The site on this target, a DUF2917 domain-containing protein from Andreprevotia, poses a mixed chemical problem. Its strands present a tryptophan and several aliphatic side chains among acidic residues and arginines, so a binder has to cover greasy surface while finding partners for the charges it buries. The binder here is an antibody Fv. All structures and outcomes below are computational predictions, and none comes from an assay.

The target sequence is: MLNDQQHLNIPEQLQALPCGRVVVLPANAQVNVHAGLLWITDDGDQDIVLAAGNSHRGQGRMLAEALEPALFDVDRPDATPVAG

The starting heavy and light chains are: VH: QVQLQQSDAELVKPGASVKISCKASGYDFLGTRMHWAKQKPEQGLEWIGYIIPEYDIIKYNEKFKGKATLTADKSSSTAYMQLNSLTSEDSAVYFCKRNLLDHWGQGTTLTVSS VL: DIQMTQSPASLSVSVGETVTITCRASENIGALLAWYQQKQGKSPQLLVYAASRLADGVPSRFSGSGSGTQYSLKINSLQSEDFGSYYCQHHHGSSGTFGGGTRLEIK

In silico complex, binder last:
């Protein structure tokens, strides 16, 4: 009778980060880079450099530093779609 | 433009502490990593750690935990590094630097001599 | 901790020659590596970041390459202003390790 399919469209937050600036990102989220170059560090002692078209899911708190001016968004692991 | 002005050279006795300053201007001090490095004349460069003033996030090279303490004064855009329990092995030039970009302070020479 | 082995320790070359300086990491560092130039009595200056990206204002005769554990800085057609010391650095959450340096001297 009711559709069990949950439906939530979480708007992607496209964020711009000027060269050299740092932002704290949500824990355990996935970072998707659309332009520029990001340096990601997390609580799992991982350091990774992401260029456009690449993604990374961090462990715990993440810090992103723009090595080149960057555009990115963040996906949370358990976002629930909203019926539209 | 971007400037990192470090405090003057220090001559100190073993066992003392010293606090080196790095005054930043021309960019967003609060939202940018400030790194510190040590250079001995014959031994090259060593990374000490960084601070991100806006978040009070600090990361140390394990070698320097307990030796170095990083702080920042947000209102004056000044980063500080305190070095404790000084020995002759701490004699070096110390640099602050803005992130991985091209701006380094001029260096502060520390001489530890009895 | 990650060890960075830089070679050669020194090099004596003439203007116009091509030079390659290498850094080897004790483990895969994912191209998270920078190259710096330091003139005597001066602060280091960034040449290359992320293994292969040239910093602003750096002449195109400089290039970085490498991946995994092996990285190189190449200088084509050396100019007189290129003499000095060169350092690689990798940045990692628990350490930021510099190579031992390469002194580039006029032959």
């Amino acid at each position: 009778m009711l559709n069990d399919q949950q439906h939530l469209n979480i708007p992607e937050q496209l964020q711009a980060l000027p060269c050299g600036r740092v932002v704290v990102l949500p824990a355990n989220a996935q970072v998707n880079v659309h332009a520029g170059l990001l340096w990601i560090t997390d609580d799992g002692d991982q350091d990774i450099v992401l260029a456009a078209g690449n993604s990374h899911r961090g462990q715990g708190r993440m810090l992103a530093e723009a090595l080149e001016p960057a555009l990115f968004d963040v996906d949370r692991p358990d976002a629930t779609p909203v019926a539209g | 433009q971007v400037q990192l002005q470090q405090s003057d050279a220090e001559l100190v006795k073993p066992g003392a502490s010293v606090k080196i300053s790095c005054k930043a201007s021309g960019y967003d001090f609060l939202g940018t990593r400030m790194h510190w490095a040590k250079q001995k004349p014959e031994q090259g460069l060593e990374w000490i750690g960084y601070i991100i003033p806006e978040y009070d996030i600090i990361k140390y090279n394990e070698k320097f935990k307990g030796k170095a303490t990083l702080t920042a004064d947000k209102s004056s855009s000044t980063a500080y590094m305190q070095l404790n329990s000084l020995t002759s092995e701490d004699s070096a030039v110390y640099f602050c630097k803005r992130n991985l970009l091209d701006h380094w302070g001029q260096g502060t020479t520390l001489t530890v001599s009895s | 901790d990650i060890q960075m082995t830089q070679s050669p320790a020194s090099l004596s070359v003439s203007v116009g020659e091509t030079v390659t300086i290498t850094c080897r990491a004790s483990e895969n560092i994912g191209a998270l590596l920078a190259w710096y130039q330091q003139k005597q009595g001066k602060s280091p200056q960034l040449l290359v970041y992320a293994a292969s990206r040239l910093a602003d204002g750096v002449p195109s005769r400089f290039s970085g390459s490498g991946s995994g554990t092996q990285y190189s800085l190449k200088i084509n057609s050396l100019q007189s202003e290129d003499f000095g010391s060169y350092y690689c650095q990798h940045h990692h959450g628990s350490s930021g390790t510099f190579g031992g340096g390469t002194r580039l001297e006029i032959k």

Residues are numbered sequentially along each chain, not by an antibody convention.

The first candidate, heavy-chain G31N/R33F/L100Y, is predicted in our computational screen to weaken binding greatly. In the starting design, R33 in CDR-H1 forms a salt bridge with target E65 and a hydrogen bond to target T41. Phenylalanine gives up both to lie against target V22, W39, L63 and E65. N31 keeps its backbone bond to target V22, while Y100 in CDR-H3 leaves target W39, stays on L67 and bonds to E65 through the backbone. Depriving E65 of its counter-charge is a plausible cost, though the three mutations cannot be separated here.

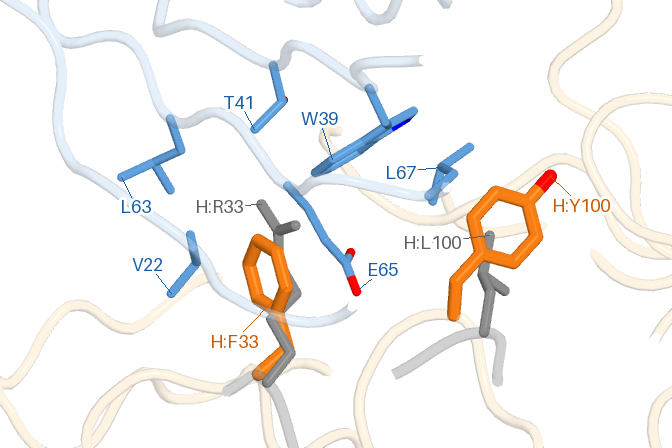
Heavy-chain R33F and L100Y near target W39, T41, E65 and L67, with old side chains gray, new ones orange and target residues blue. Here and below, any dashes link polar atoms that lie close in one sampled model; the text follows the consensus of the predictions, so the two can differ.

Heavy-chain D28E with light-chain L32Y/R53K makes predicted binding about the same. E28 still touches target R21 but loses the salt bridge, and Y32 covers target W39 and V49 without reaching D47. K53 preserves arginine's salt bridge to target E68. The changes may be individually mild or may offset one another, and the starting design stays.

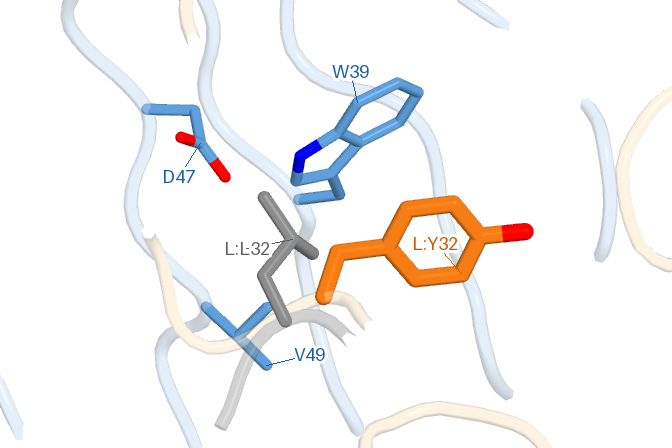
Light-chain L32Y beside target W39, D47 and V49.

For the light-chain L32N variant, predicted affinity stays roughly level with the best design so far. This CDR-L1 residue still rests on target W39 and V49, and its amide now hydrogen-bonds to target D47. The new polar bond may offset the loss of leucine's greasy surface. The mutation is not kept at this stage.

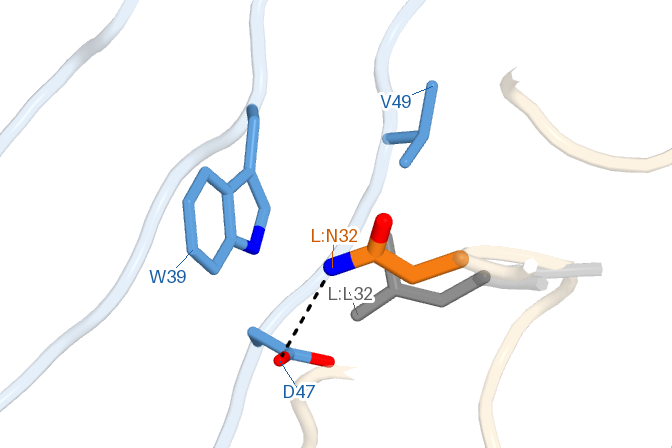
Light-chain L32N with target W39, D47 and V49.

Adding heavy-chain I57Y and light-chain R53K/H91D should make binding much weaker, according to the prediction. Y57 retains target L63 but loses R61, while K53 again holds target E68. D91 in CDR-L3 gives up histidine's contact with target W39, and heavy-chain L100 also comes off that ring. Uncovering the tryptophan and bringing an acid to an already acidic site could both contribute.

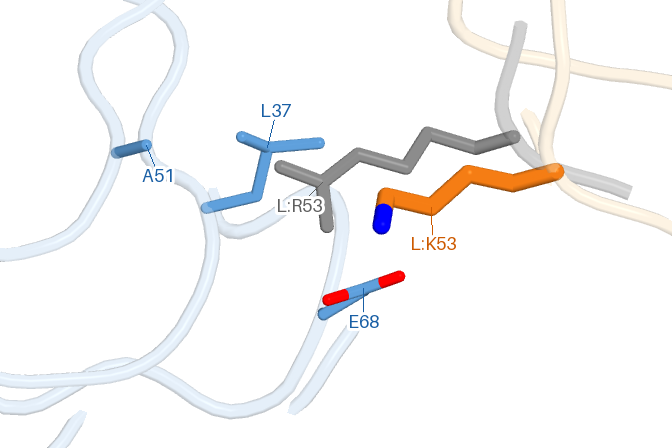
Light-chain R53K near target L37, A51 and E68.

For heavy-chain R33H, computed binding is far lower. Histidine touches target V22 and W39 and even hydrogen-bonds to E65, but the salt bridge and the bond to target T41 are gone. This single mutation suggests that a short, mostly neutral ring cannot replace arginine's reach and positive charge.

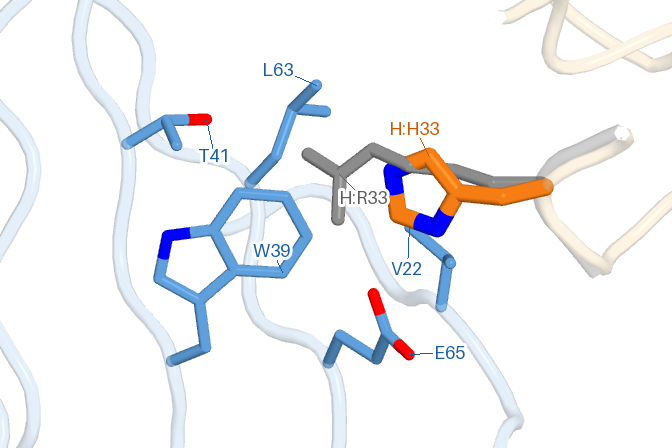
Heavy-chain R33H among target V22, W39, T41 and E65.

The screen predicts that heavy-chain I57L weakens binding. Isoleucine in CDR-H2 lies against both target R61 and L63, whereas leucine keeps only L63, as tyrosine did. Heavy-chain L101 also slips off target C19. Since the two isomers are similarly hydrophobic, the difference probably lies in shape, with isoleucine's branch near the backbone fitting better.

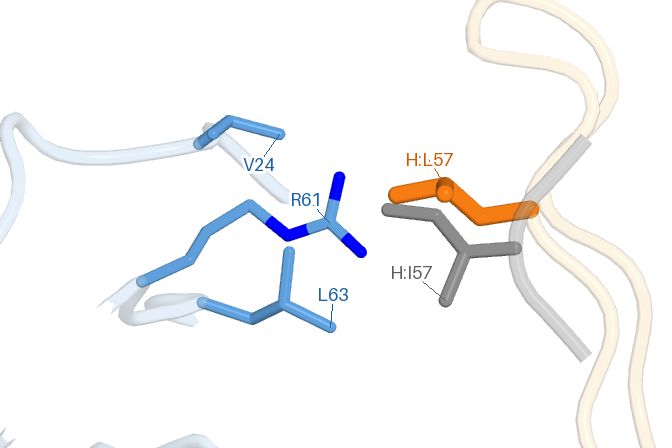
Heavy-chain I57L near target V24, R61 and L63.

Heavy-chain G31K makes modelled binding much weaker. The backbone hydrogen bond to target V22 survives, and the new side chain lies against target R21. That places two positive charges together, so repulsion is a reasonable explanation.

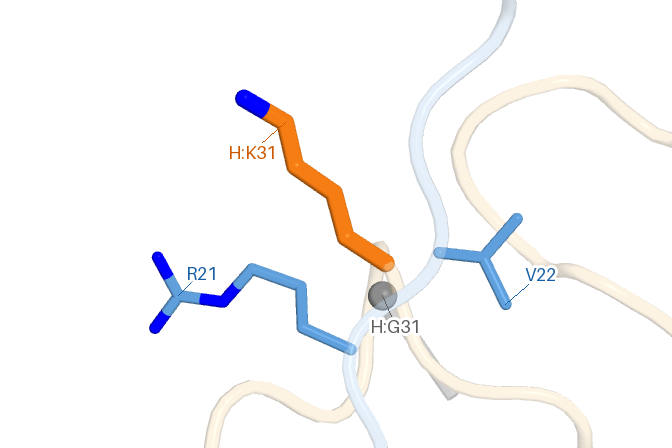
Heavy-chain G31K beside target R21 and V22.

For the light-chain A50S variant, predicted affinity falls. Alanine and serine at this CDR-L2 position both only graze target L37 and V49. A hydroxyl may be unwelcome beside these hydrophobic residues, but the contacts offer no clear explanation.

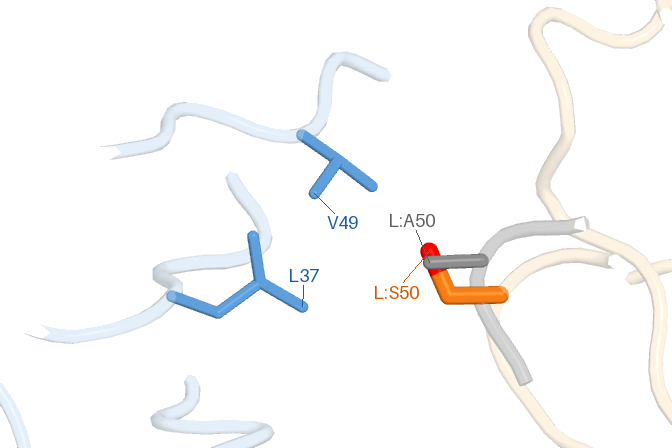
Light-chain A50S near target L37 and V49.

Adding heavy-chain R33Q/N99V and light-chain Y49W is expected to make binding far weaker. The candidate yields no reliable bound structure, so its contacts cannot be read. It replaces R33, the partner of target E65, and N99, which bonds to the backbone of target G20. It also replaces the framework residue Y49, which covers target L37 and L67 and hydrogen-bonds to E68. Any of these losses could matter.

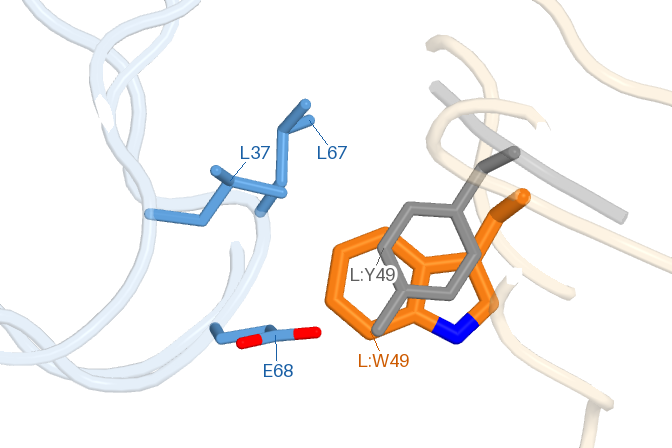
Light-chain Y49W, laid onto the earlier design's pose, near target L37, L67 and E68.

For heavy-chain G31N alone, predicted binding is lower. Asparagine keeps the backbone bond to target V22 and touches R21, while heavy-chain L101 loses target C19. The penalty is smaller than with lysine, as might be expected of a neutral side chain, but these contacts do not establish why it arises.

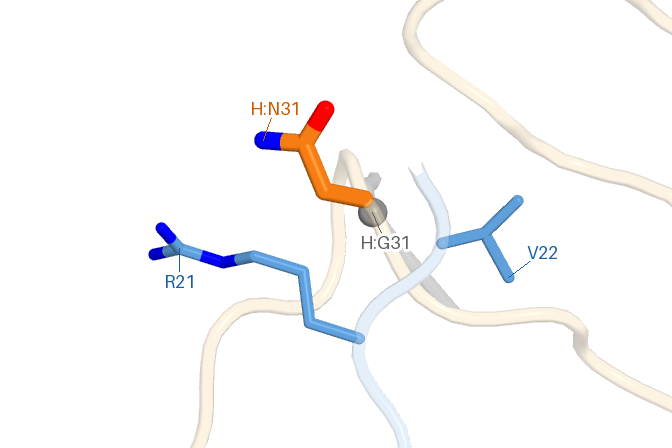
Heavy-chain G31N next to target R21 and V22.

In the screen, heavy-chain Y55M/L101V with light-chain Y49V is predicted to weaken binding sharply. M55 extends from target V24 onto V22 and V23, and V101 retains target C19. V49, however, scarcely reaches target L37 and L67 and cannot hydrogen-bond to E68. Losing this tyrosine's ring and hydroxyl is the likeliest cause, although it is not tested alone.

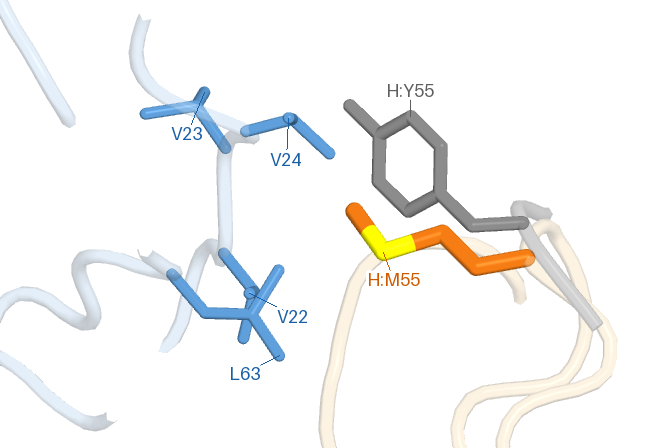
Heavy-chain Y55M near target V22, V23, V24 and L63.

Heavy-chain D28N/T32S/R33M makes predicted binding much weaker. S32 gains a hydrogen bond to the backbone of target G20, but N28 loses the salt bridge to target R21. M33 settles on target V22 and W39 without the bonds to T41 and E65. As with phenylalanine, hydrophobic contact seems a poor exchange for arginine's polar bonds.

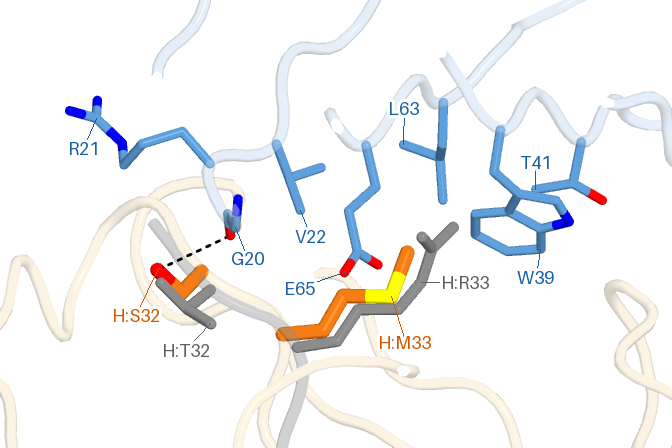
Heavy-chain R33M and T32S near target G20, V22, W39, T41 and E65.

For the light-chain G93S variant, computed affinity holds about level. This CDR-L3 residue bonds to target D47 through its backbone, which serine can do as well as glycine. The added side chain brings no new contact, and the mutation is not carried forward.

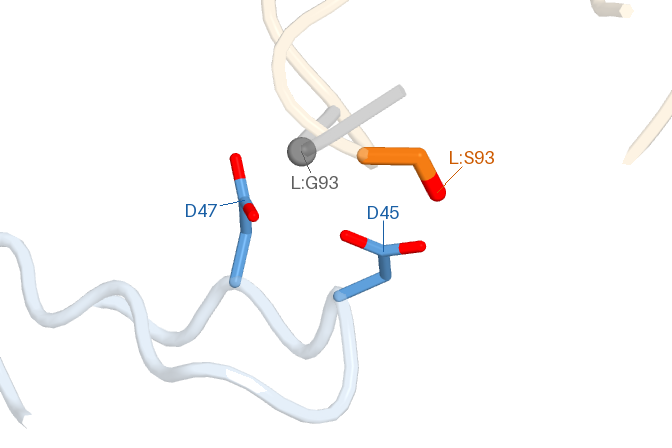
Light-chain G93S near target D45 and D47.

Adding heavy-chain D28N/G31N/N99S should weaken binding in the model. N28 cannot form the salt bridge to target R21, and the shorter S99 loses the hydrogen bond to the backbone of target G20. Light-chain H92 picks up a contact with target D45. G31N is unfavorable by itself, so the result says little about the other two mutations.

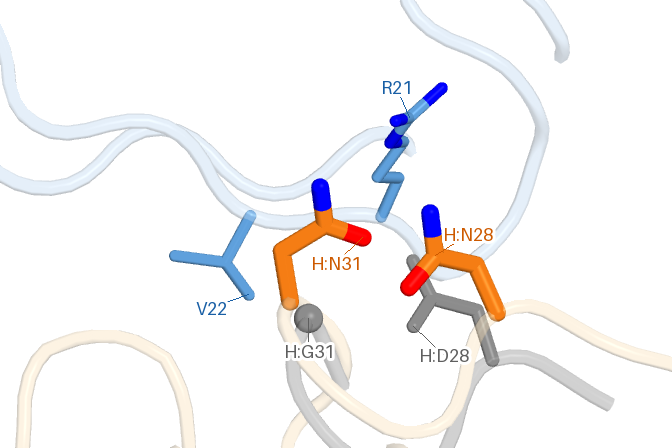
Heavy-chain G31N and D28N beside target R21 and V22.

For heavy-chain T32E, predicted binding is higher. Threonine only brushes target G20, R21 and V22, whereas glutamate rests against G20. CDR-H3 adjusts too: N99 now lies against target G20 and L100 gains a backbone hydrogen bond to target E65, although L101 leaves target C19. An acid may suit the neighborhood of target R21, but no salt bridge from E32 appears, so closer seating of the loops is the better-supported inference. This candidate becomes the best design so far.

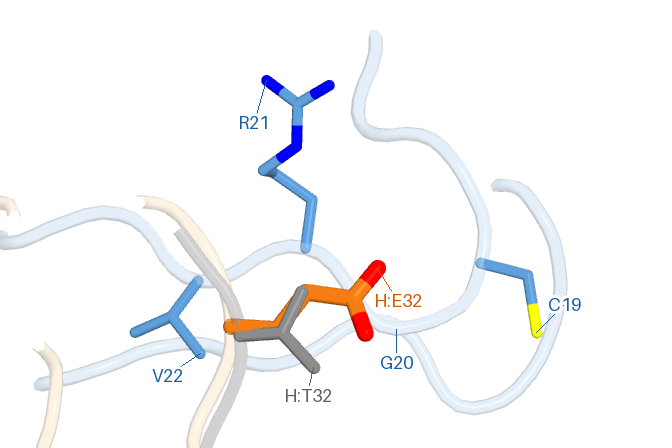
Heavy-chain T32E near target C19, G20, R21 and V22.

On that new background, the screen predicts that heavy-chain L100I/L101P with light-chain L32N strengthens binding. I100 gives up target W39 and the backbone bond to E65, keeps L67 and reaches C19. P101 moves from target L67 to C19, and N32 retains only target W39. Heavy-chain N99 now hydrogen-bonds to target E65, and light-chain S94 to target T41. Proline and a beta-branched neighbor may stiffen CDR-H3 in a useful shape. L32N was neutral earlier, which points toward the heavy-chain pair without proving it. All three mutations join T32E in the best design so far.

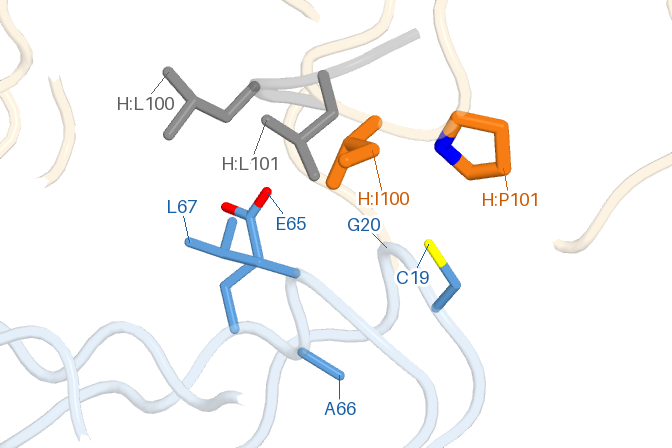
Heavy-chain L100I and L101P, with the old binder laid onto the new pose, near target C19, E65 and L67.

Heavy-chain I52R/Y55W with light-chain N32S makes predicted binding far weaker, and no dependable pose emerges. In the best design so far, I52 and Y55 of CDR-H2 cover target V22, V23 and V24, while N32 touches target W39. A charge and a larger ring may fit that valine-rich strand poorly, but without a structure this remains conjecture.

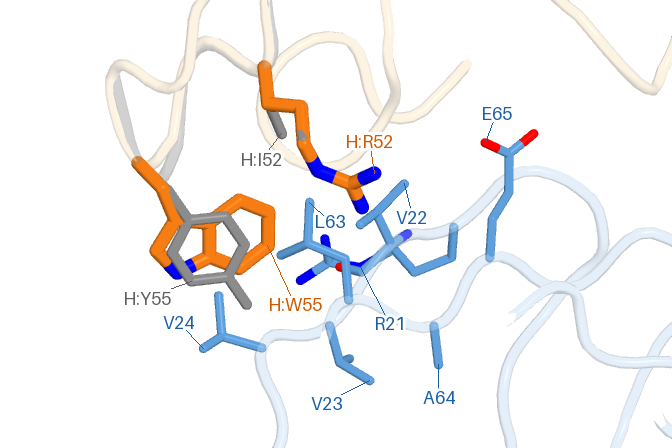
Heavy-chain I52R and Y55W, laid onto the earlier design's pose, near target V22, V23 and V24.

For the heavy-chain G31Y variant, predicted affinity stays about level with the best design so far. Tyrosine keeps the backbone bond to target V22 and trades a backbone bond to R21 for side-chain contact, while light-chain S94 loses target T41. An aromatic ring can lie favorably against arginine, which may balance those losses. On this background at least, size alone is no obstacle at position 31, but the mutation is not kept.

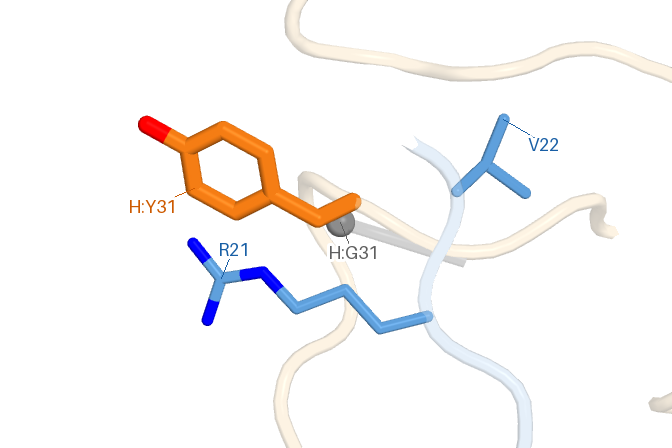
Heavy-chain G31Y beside target R21 and V22.

The overall best design carries heavy-chain T32E/L100I/L101P and light-chain L32N. It is predicted to bind far better than the starting design, and its interface is modelled with confidence.

Its sequences are: VH: QVQLQQSDAELVKPGASVKISCKASGYDFLGERMHWAKQKPEQGLEWIGYIIPEYDIIKYNEKFKGKATLTADKSSSTAYMQLNSLTSEDSAVYFCKRNIPDHWGQGTTLTVSS VL: DIQMTQSPASLSVSVGETVTITCRASENIGANLAWYQQKQGKSPQLLVYAASRLADGVPSRFSGSGSGTQYSLKINSLQSEDFGSYYCQHHHGSSGTFGGGTRLEIK

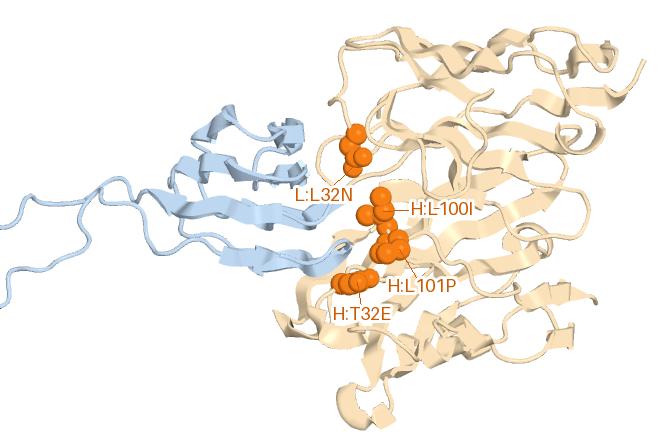
The final complex, with the target pale blue, the binder pale orange and side chains that differ from the start shown as orange spheres.

The predictions favor a binder that answers this target's charges. The clearest requirement is arginine at heavy-chain 33, reaching target E65 and T41, since every candidate that replaces it fares far worse. In the final model, heavy-chain D28 and E54 pair with target R21, heavy-chain K59 with target D45, and light-chain R53 with target E68, a bridge that lysine can also form. Heavy-chain N99 adds a hydrogen bond to target E65.

For the less polar surface, the predictions favor isoleucine at heavy-chain 57, the existing heavy-chain I52 and Y55 over the target's valines, light-chain Y49 across target L37 and L67, and light-chain H91 on target W39. They also favor glutamate at heavy-chain 32 against target G20 and, as part of a combined change, heavy-chain I100 and P101 at target C19. Light-chain 32 and 93 tolerate some variation. At heavy-chain 31, glycine suffices and tyrosine is tolerated, but asparagine and especially lysine are best avoided. The predictions also argue against serine at light-chain 50, and against trading the polar bonds of heavy-chain R33 for extra hydrophobic contact.